Designing an antibody Fv against a Flavobacterium T9SS type A sorting domain-containing protein

Target sequence, which may be one domain of the protein: MSFDVQVAIALSPNPSNGELIKINSNLELDVIELYAVNGQLVQKIEQPTRVGEVYELKNLEKGFYLAKITTGAQSVIKKIIVQ

Starting design: VH: EVQLVQSGAEVKKPGSSVKVSCKASGYTVRKQFLHWVRQAPGQSLEWIGYIFSRFDYADYNQKFKNRATLTVDNPTNTAYMELSSLRSEDTAFYYCVNSSIKSSYWGQGTLVTVSS VL: DIQLTQSPSTLSASVGDRVTITCRASESLPEDRKKYLTWFQQKPGKAPKLLMYAADKLKSGVPSRFSGSGSGTEFTLTISSLQPDDFATYYCQQLYFFRLSFGQGTKVEVK

Folding the sequences together gives this model.
């Protein structure tokens, strides 16, 4: 599938130390959801605030996360490692 | 408590497909990761993939990516693993596994035998 | 992907012996590896059974003769005084980035 949403949303750094992960996108993001390996929702950010084209995830504990990022009717899944 | 009950043994010919079921009780399968693992008789455990059906997301060991399909039927709380283009080396016990950091629940295993 | 190598592959022992099994990871996952390192016991014809999690934490109901240790890339499972019920195959497992990796197993058999 060659859809822009995957390319239009980038996370860095990954791996991260968990203090700050930047989500770079020119898209207006509606929801960011983080799920741990046990399936628990550990963080949900509705209508996240951006500075420029950057959204921020802060203070994540060490672990692995699936991030579901929703923009409009579309969603993208990103994998995050915090170590 | 958590239980995973799998479908019975299957005997298949090379080139065919198999679909193994895994009915969960004691939790909602949609809310957690479910892994599939196989073990050829007398051999090591081999990871096939996982499904997180909350957003219809599955990820696979590259070895199986073009032949394995993981699905969940949410109304029946049942997971499925389908493996296509079967070969003799696919003869193995197939397990569904609910695993986290502190716990690991395994189905009883399903023997799939592929022979001509 | 992480490869796990167990040693020894087969171990012959008598009841009462101290048994040590080693699991070595091929690549480092700094600081987090202990959290995701699990030990399983498997008897013939049965699914693996969880024995230890987070490298050194005993699953509820597992006898205290089992212990785990290690960090970095090298981890051990120890049975302080082998019992008849302990003759089985032992596997280490690591979860890394949602993927599972298994050691090849260590069979503990009667001497």

The site combines strands bearing Tyr35, Phe64, Leu66, Lys68, Ile77, Lys79 and Ile81 with loop residues including Ala36 to Gly39, Lys62 and Gln83. The heavy chain (HC) approaches the side with Tyr35 and Ile77, and the light chain (LC) the side with Phe64 and Gln83. Binder residues always carry HC or LC, and all others belong to the target. Numbering runs sequentially along each chain, without an antibody numbering scheme. All structures and binding effects here are computed, and none is measured.

1. What does HC R54T, in CDR-H2, do to the starting design? Prediction: affinity holds about level. HC Arg54 rests against Tyr35, and the shorter, neutral threonine does too. This contact apparently needs neither the reach nor the charge of arginine. The starting design remains the best design so far.

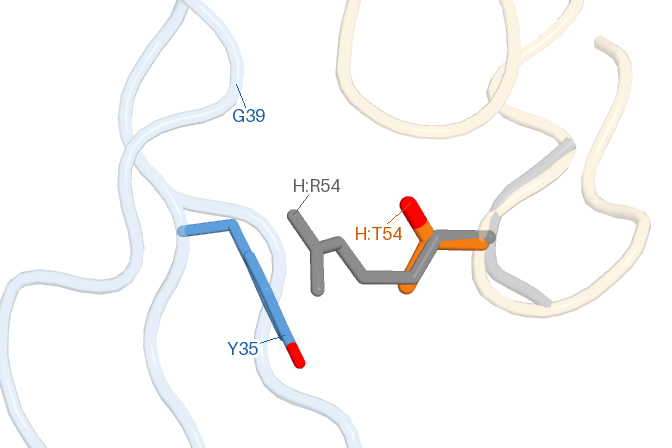
HC R54T beside Tyr35 and Gly39, with the old side chain gray, the new one orange and target residues blue. Only one of the repeated predictions is pictured each time, with dashes for its possible hydrogen bonds; the discussion ignores those that don't recur across predictions.

2. How does LC F97E, in CDR-L3, fare? Prediction: affinity rises. LC Phe97 lies along Lys79, Ile80 and Ile81, whereas glutamate keeps only Ile81, and HC Tyr57 also lets go of Lys79. An acid might suit the nearby lysine, but no salt bridge to it appears; the bulky ring may simply be an awkward fit. This becomes the best design so far.

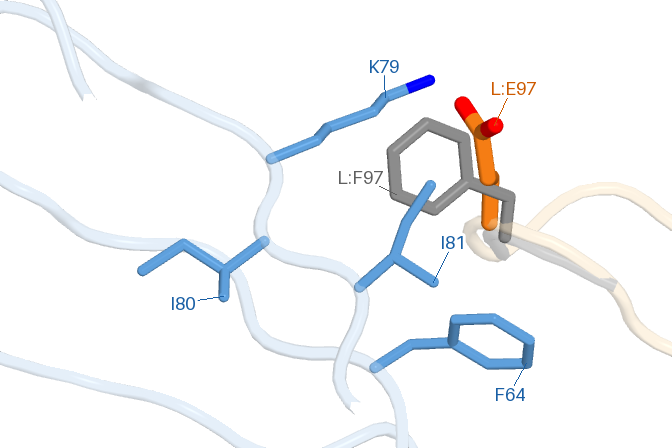
LC F97E with Phe64, Lys79, Ile80 and Ile81.

3. What follows from HC F33L + Y50E? Prediction: affinity falls steeply. Beforehand, HC Phe33 in CDR-H1 covers Val37, Gly39 and Leu66, while HC Tyr50 in CDR-H2 grazes Leu66 and Lys79. Afterwards the complex cannot be placed reliably, so the new contacts are unknown. Losing a ring or bringing a charge near the nonpolar Leu66 could be responsible. The pair is dropped.

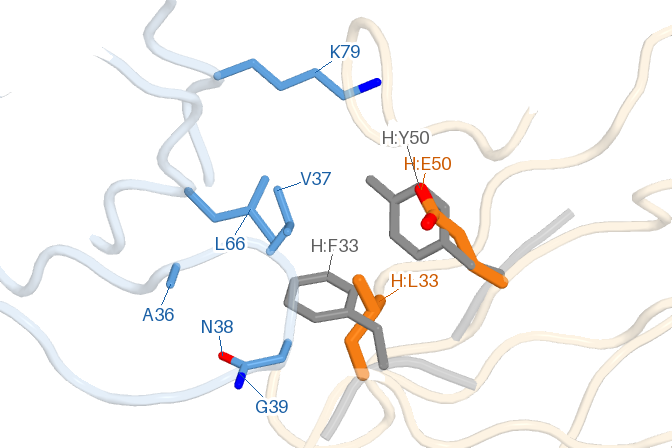
HC F33L + Y50E with Ala36 to Gly39, Leu66 and Lys79.

4. What about HC Y50W + F52V, both in CDR-H2? Prediction: there is a large fall in affinity. HC Trp50 leans more fully on Leu66 than the tyrosine does, but HC Val52 gives up the phenylalanine's contacts with Tyr35 and Gly39 and only brushes Leu66. HC Arg54 loses Tyr35, and HC Tyr57 loses Leu66. The loop seems to be unseated, though neither substitution can be blamed alone. Neither is kept.

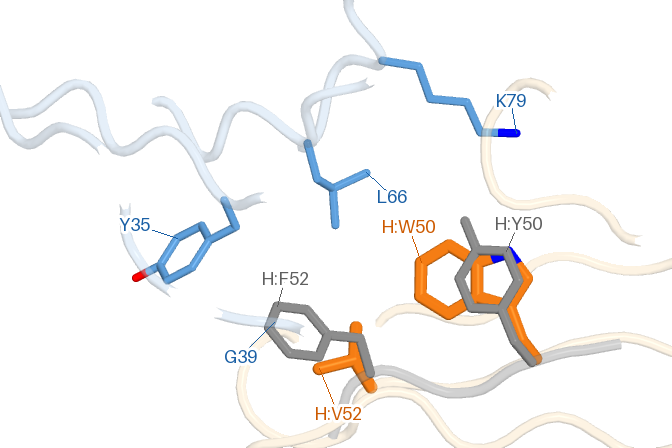
HC Y50W + F52V with Tyr35, Gly39, Leu66 and Lys79.

5. Where does LC D32V + E97A lead? Prediction: affinity rises. LC Asp32 in CDR-L1 has by now no lasting contact, whereas valine settles against Lys62, Gly63 and Gln83. LC Ala97 keeps Ile81 and adds a backbone hydrogen bond to Lys79, and LC Tyr96 also reaches Ile81. Meanwhile HC Ile101 loses Val37, and LC Lys35 its hydrogen bond to the Lys62 backbone. Small nonpolar side chains may let these loops sit closer, but the credit cannot be divided. Both join the best design so far.

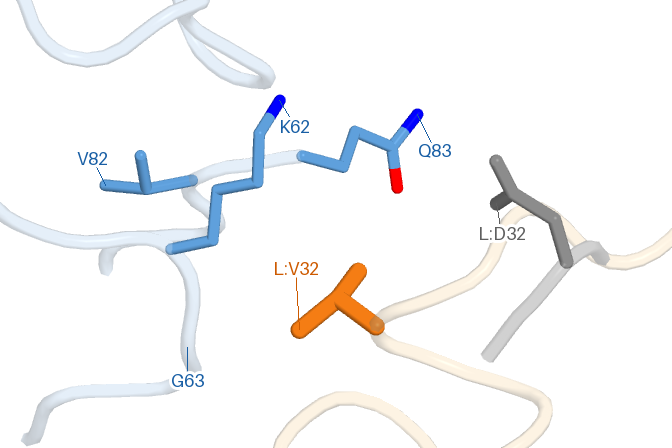
LC D32V with Lys62, Gly63, Val82 and Gln83, the old binder laid onto the new pose.

6. Does HC T28I, in CDR-H1, make a difference? Prediction: affinity is essentially unchanged. Neither threonine nor isoleucine engages the target, so the added nonpolar surface presumably has nothing to cover. HC Thr28 stays.

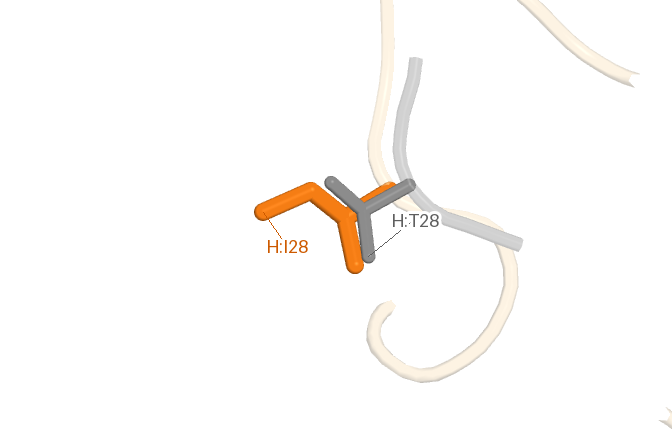
HC T28I, with no target residue close enough to draw.

7. What comes of HC F55Y, in CDR-H2? Prediction: affinity falls. Tyrosine retains the phenylalanine's contacts with Tyr35, Leu66, Lys68 and Ile77 and adds a hydrogen bond to Glu33. New hydrogen bonds also join HC Gln32 to the Asn38 backbone and HC Arg54 to Tyr35. However, HC Phe52 trades Gly39 for Leu66, and LC Ala97 loses its bond to Lys79. Accommodating the hydroxyl may shift the binder at a cost the new bonds cannot repay. It is not adopted.

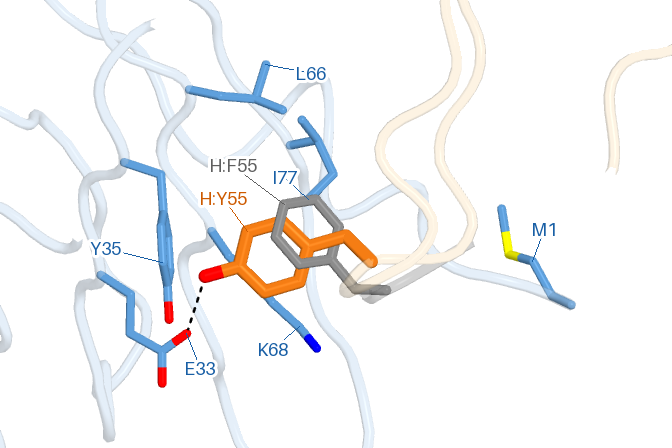
HC F55Y with Met1, Glu33, Tyr35, Leu66, Lys68 and Ile77.

8. How does the design respond to HC Y57R, in the same loop? Prediction: affinity goes down. Arginine touches Leu66 and Ile77 just as tyrosine does, but it brings a positive charge close to Lys79. Repulsion is the likely cost, and HC Tyr57 is retained.

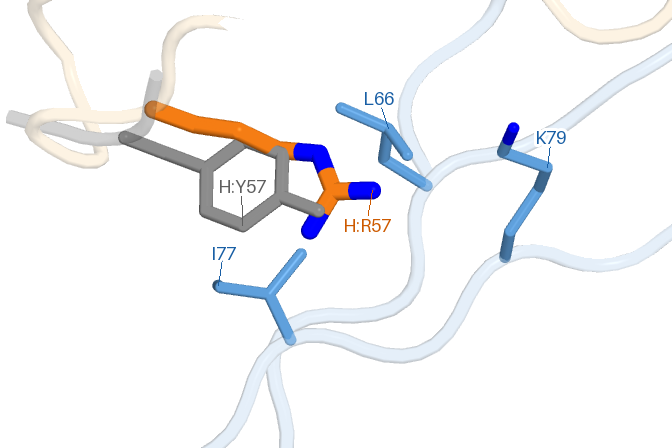
HC Y57R with Leu66, Ile77 and Lys79.

9. What happens with LC Y36G, in CDR-L1? Prediction: affinity falls. The LC Tyr36 ring lies against Val37 and Phe64, and glycine has no side chain to replace it. LC Pro30 also loses Gln83. HC Ser100 and HC Ile101 pick up Asn38 and Val37 respectively, which apparently cannot make up for the missing ring. The tyrosine stays.

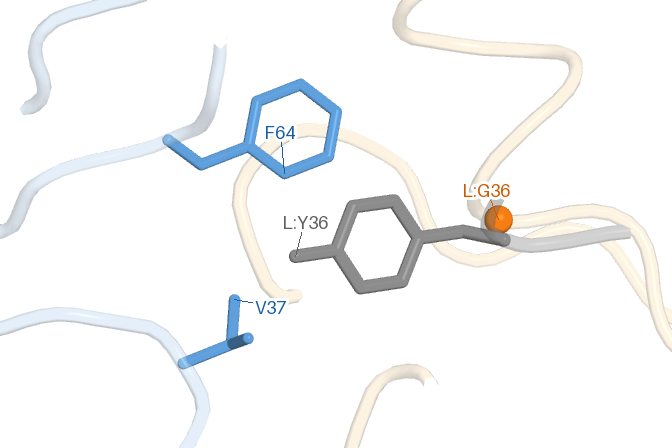
LC Y36G with Val37 and Phe64.

10. And LC Y96K, in CDR-L3? Prediction: the substitution lowers affinity. LC Tyr96 spans Phe64 and Ile81, while lysine only skims Phe64. LC Arg33 gains contact with Phe64, but the bond from LC Ala97 to Lys79 disappears. A flexible, charged chain is probably a poor cover for this hydrophobic patch, and it is not kept.

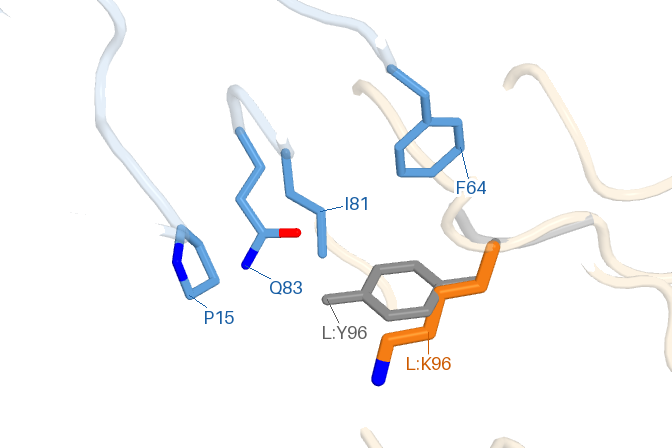
LC Y96K with Pro15, Phe64, Ile81 and Gln83.

11. What is the effect of LC L95K + F98L, both in CDR-L3? Prediction: affinity falls a long way. LC Leu95 touches Phe64, but lysine finds no stable partner. LC Phe98 reaches Ala36, Val37, Phe64, Tyr65 and Leu66, of which leucine keeps only Val37 and Phe64. Although LC Ala97 gains Phe64, CDR-L1 loosens at Val37, Gly63 and Gln83. Thinner hydrophobic packing is a plausible cause, with each substitution's share unknown. Both are discarded.

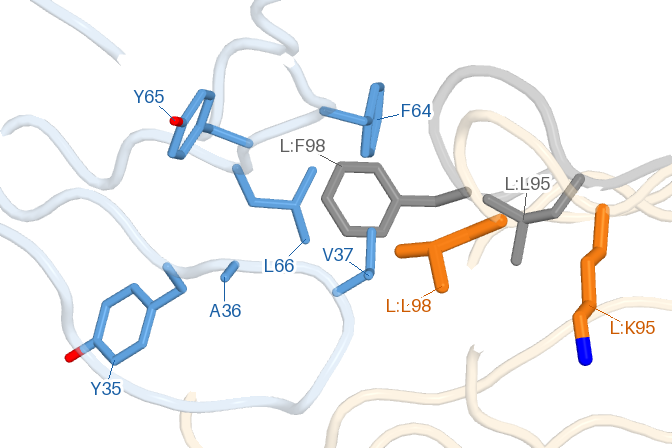
LC L95K + F98L with Tyr35 to Val37 and Phe64 to Leu66.

12. What does HC F55I bring? Prediction: affinity rises. Isoleucine meets the same Tyr35, Leu66, Lys68 and Ile77 as phenylalanine, and HC Arg54 gains a hydrogen bond to the Gly39 backbone. Taken with the tyrosine in design 7, this suggests that a compact nonpolar side chain fits here better than a ring. This is now the best design so far.

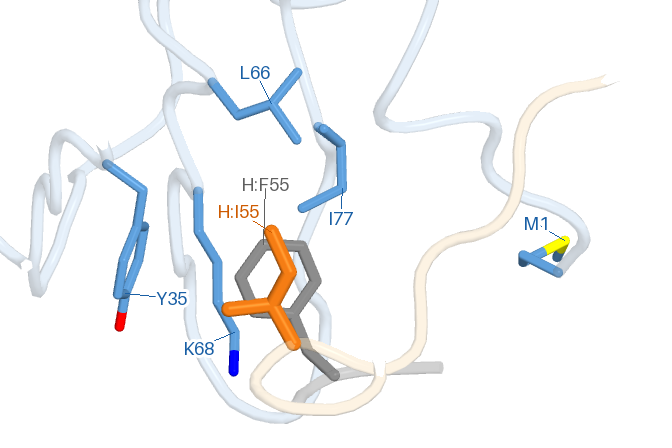
HC F55I with Met1, Tyr35, Leu66, Lys68 and Ile77.

13. How does LC L95G turn out? Prediction: a fall in affinity. LC Leu95 now sits against both Val37 and Phe64, whereas glycine hardly reaches Phe64, and LC Pro30 slips off Gln83. Like the lysine in design 11, glycine withdraws nonpolar contact from Phe64, which probably explains the loss. The leucine is retained.

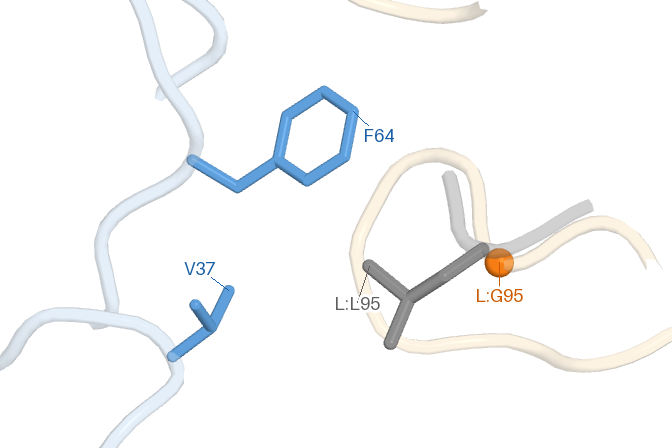
LC L95G with Val37 and Phe64.

14. What should we expect from LC F98Y? Prediction: affinity falls sharply. Tyrosine keeps the phenylalanine's contacts with Ala36, Val37, Phe64, Tyr65 and Leu66, and comes within hydrogen-bonding reach of the backbone at Tyr35, Phe64, Tyr65 and Leu66. LC Leu95 loses Val37. So much backbone around one hydroxyl suggests crowding, and a buried polar group must also pay for shedding water. LC Phe98 stays.

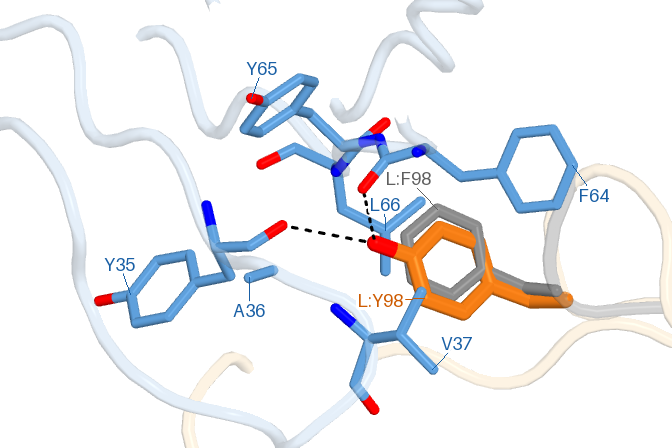
LC F98Y with Tyr35 to Val37 and Phe64 to Leu66.

15. What does HC T28I do now that HC Ile55 is present? Prediction: affinity again hardly moves. Both the old and new side chains remain clear of the target, as in design 6, and the substitution is left out.

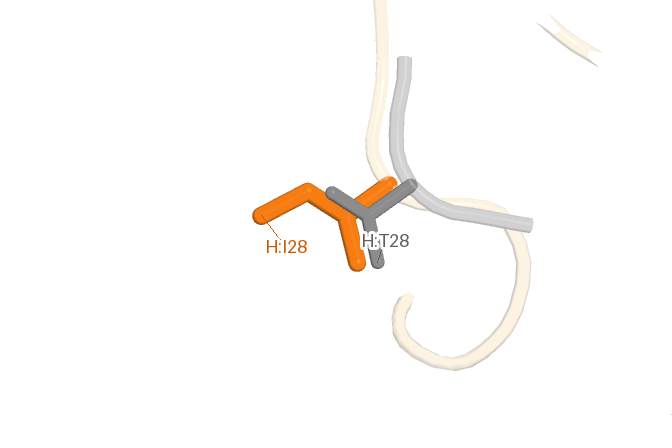
HC T28I, with no target residue near enough to show.

16. How does HC Q32K + F33I, in CDR-H1, compare? Prediction: affinity stays about the same. At HC position 32, glutamine and lysine both just graze Asn38. HC Ile33 only lightly touches Ala36, Val37, Gly39 and Leu66, replacing the ring's firmer contacts, and HC Arg54 loses its bond to Gly39. The contacts do not explain why this costs so little. The result casts suspicion on HC Y50E in design 3, without isolating it. The pair is not carried forward.

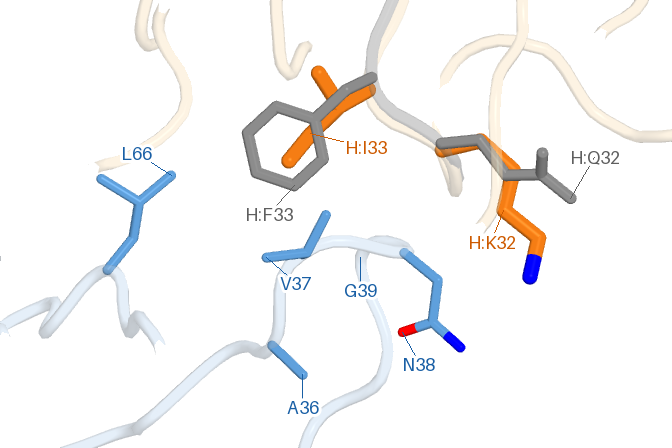
HC Q32K + F33I with Ala36 to Gly39 and Leu66.

17. What results from LC R33G, in CDR-L1? Prediction: no clear change in affinity. The arginine's faint contacts with Phe64 and Gln83 vanish. LC Glu31 forms a salt bridge with Lys62, LC Val32 moves from Lys62 to Phe64, and LC Tyr96 hydrogen-bonds to Gln83. This edge seems able to swap one arrangement for an equivalent one. The best design so far stands.

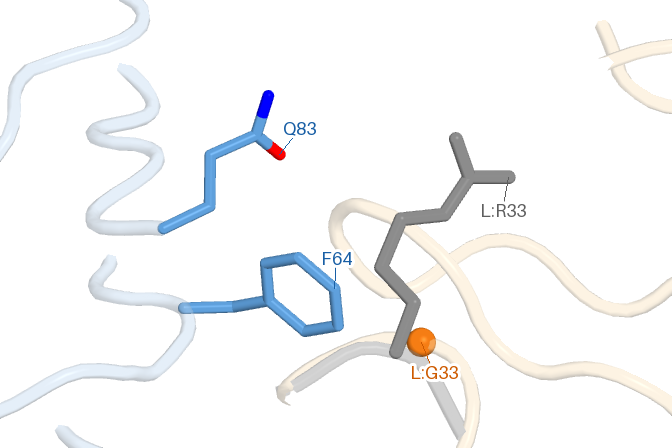
LC R33G with Phe64 and Gln83.

18. Does LC E31D, in the same loop, matter? Prediction: affinity remains level. With LC Arg33 in place, neither acid holds a contact with the target, so shortening the side chain presumably has little to disturb. LC Glu31 stays.

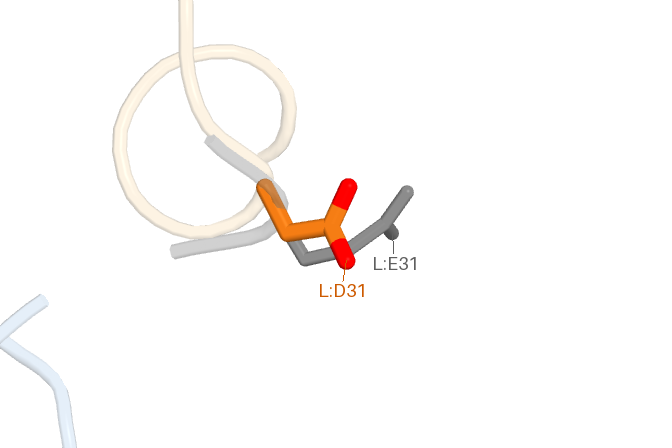
LC E31D, with no target residue close enough to draw.

The best design overall is design 12, which differs from the start by HC F55I and LC D32V + F97A. Its modelled interface is confident, and its predicted affinity is far higher than that of the starting design.

Final design: VH: EVQLVQSGAEVKKPGSSVKVSCKASGYTVRKQFLHWVRQAPGQSLEWIGYIFSRIDYADYNQKFKNRATLTVDNPTNTAYMELSSLRSEDTAFYYCVNSSIKSSYWGQGTLVTVSS VL: DIQLTQSPSTLSASVGDRVTITCRASESLPEVRKKYLTWFQQKPGKAPKLLMYAADKLKSGVPSRFSGSGSGTEFTLTISSLQPDDFATYYCQQLYAFRLSFGQGTKVEVK

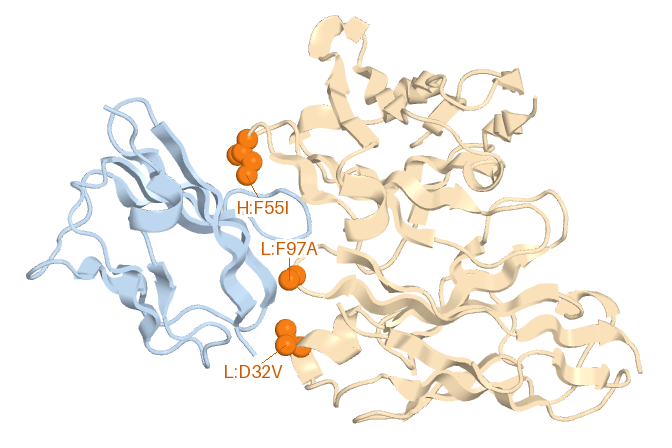
The whole final complex, with the target pale blue, the binder pale orange and side chains that differ from the start as orange spheres.

What does this target want from a binder? The predictions favor close hydrophobic cover of Val37, Phe64, Leu66 and Ile81. That means phenylalanine at LC 98, a nonpolar side chain such as leucine at LC 95, and aromatic rings at LC 36 and LC 96. Small nonpolar residues at LC 32 and LC 97 are favored as a pair.

On the side with Tyr35 and Ile77, the predictions favor compact isoleucine at HC 55, tyrosine at HC 57, and keeping HC Tyr50 and HC Phe52, although these two are only changed alongside other substitutions. HC Asp59 supplies a salt bridge to Lys79 that no design tests. HC 28, HC 54, LC 31 and LC 33 tolerate the substitutions tried, as does the HC 32 and HC 33 pair.

The predictions argue against hydroxyls at HC 55 and LC 98, even when they bring hydrogen bonds, and against glycine or lysine in place of the side chains that cover Phe64. They also disfavor added positive charge near Lys79, where LC Arg99 already sits as an untested possible liability.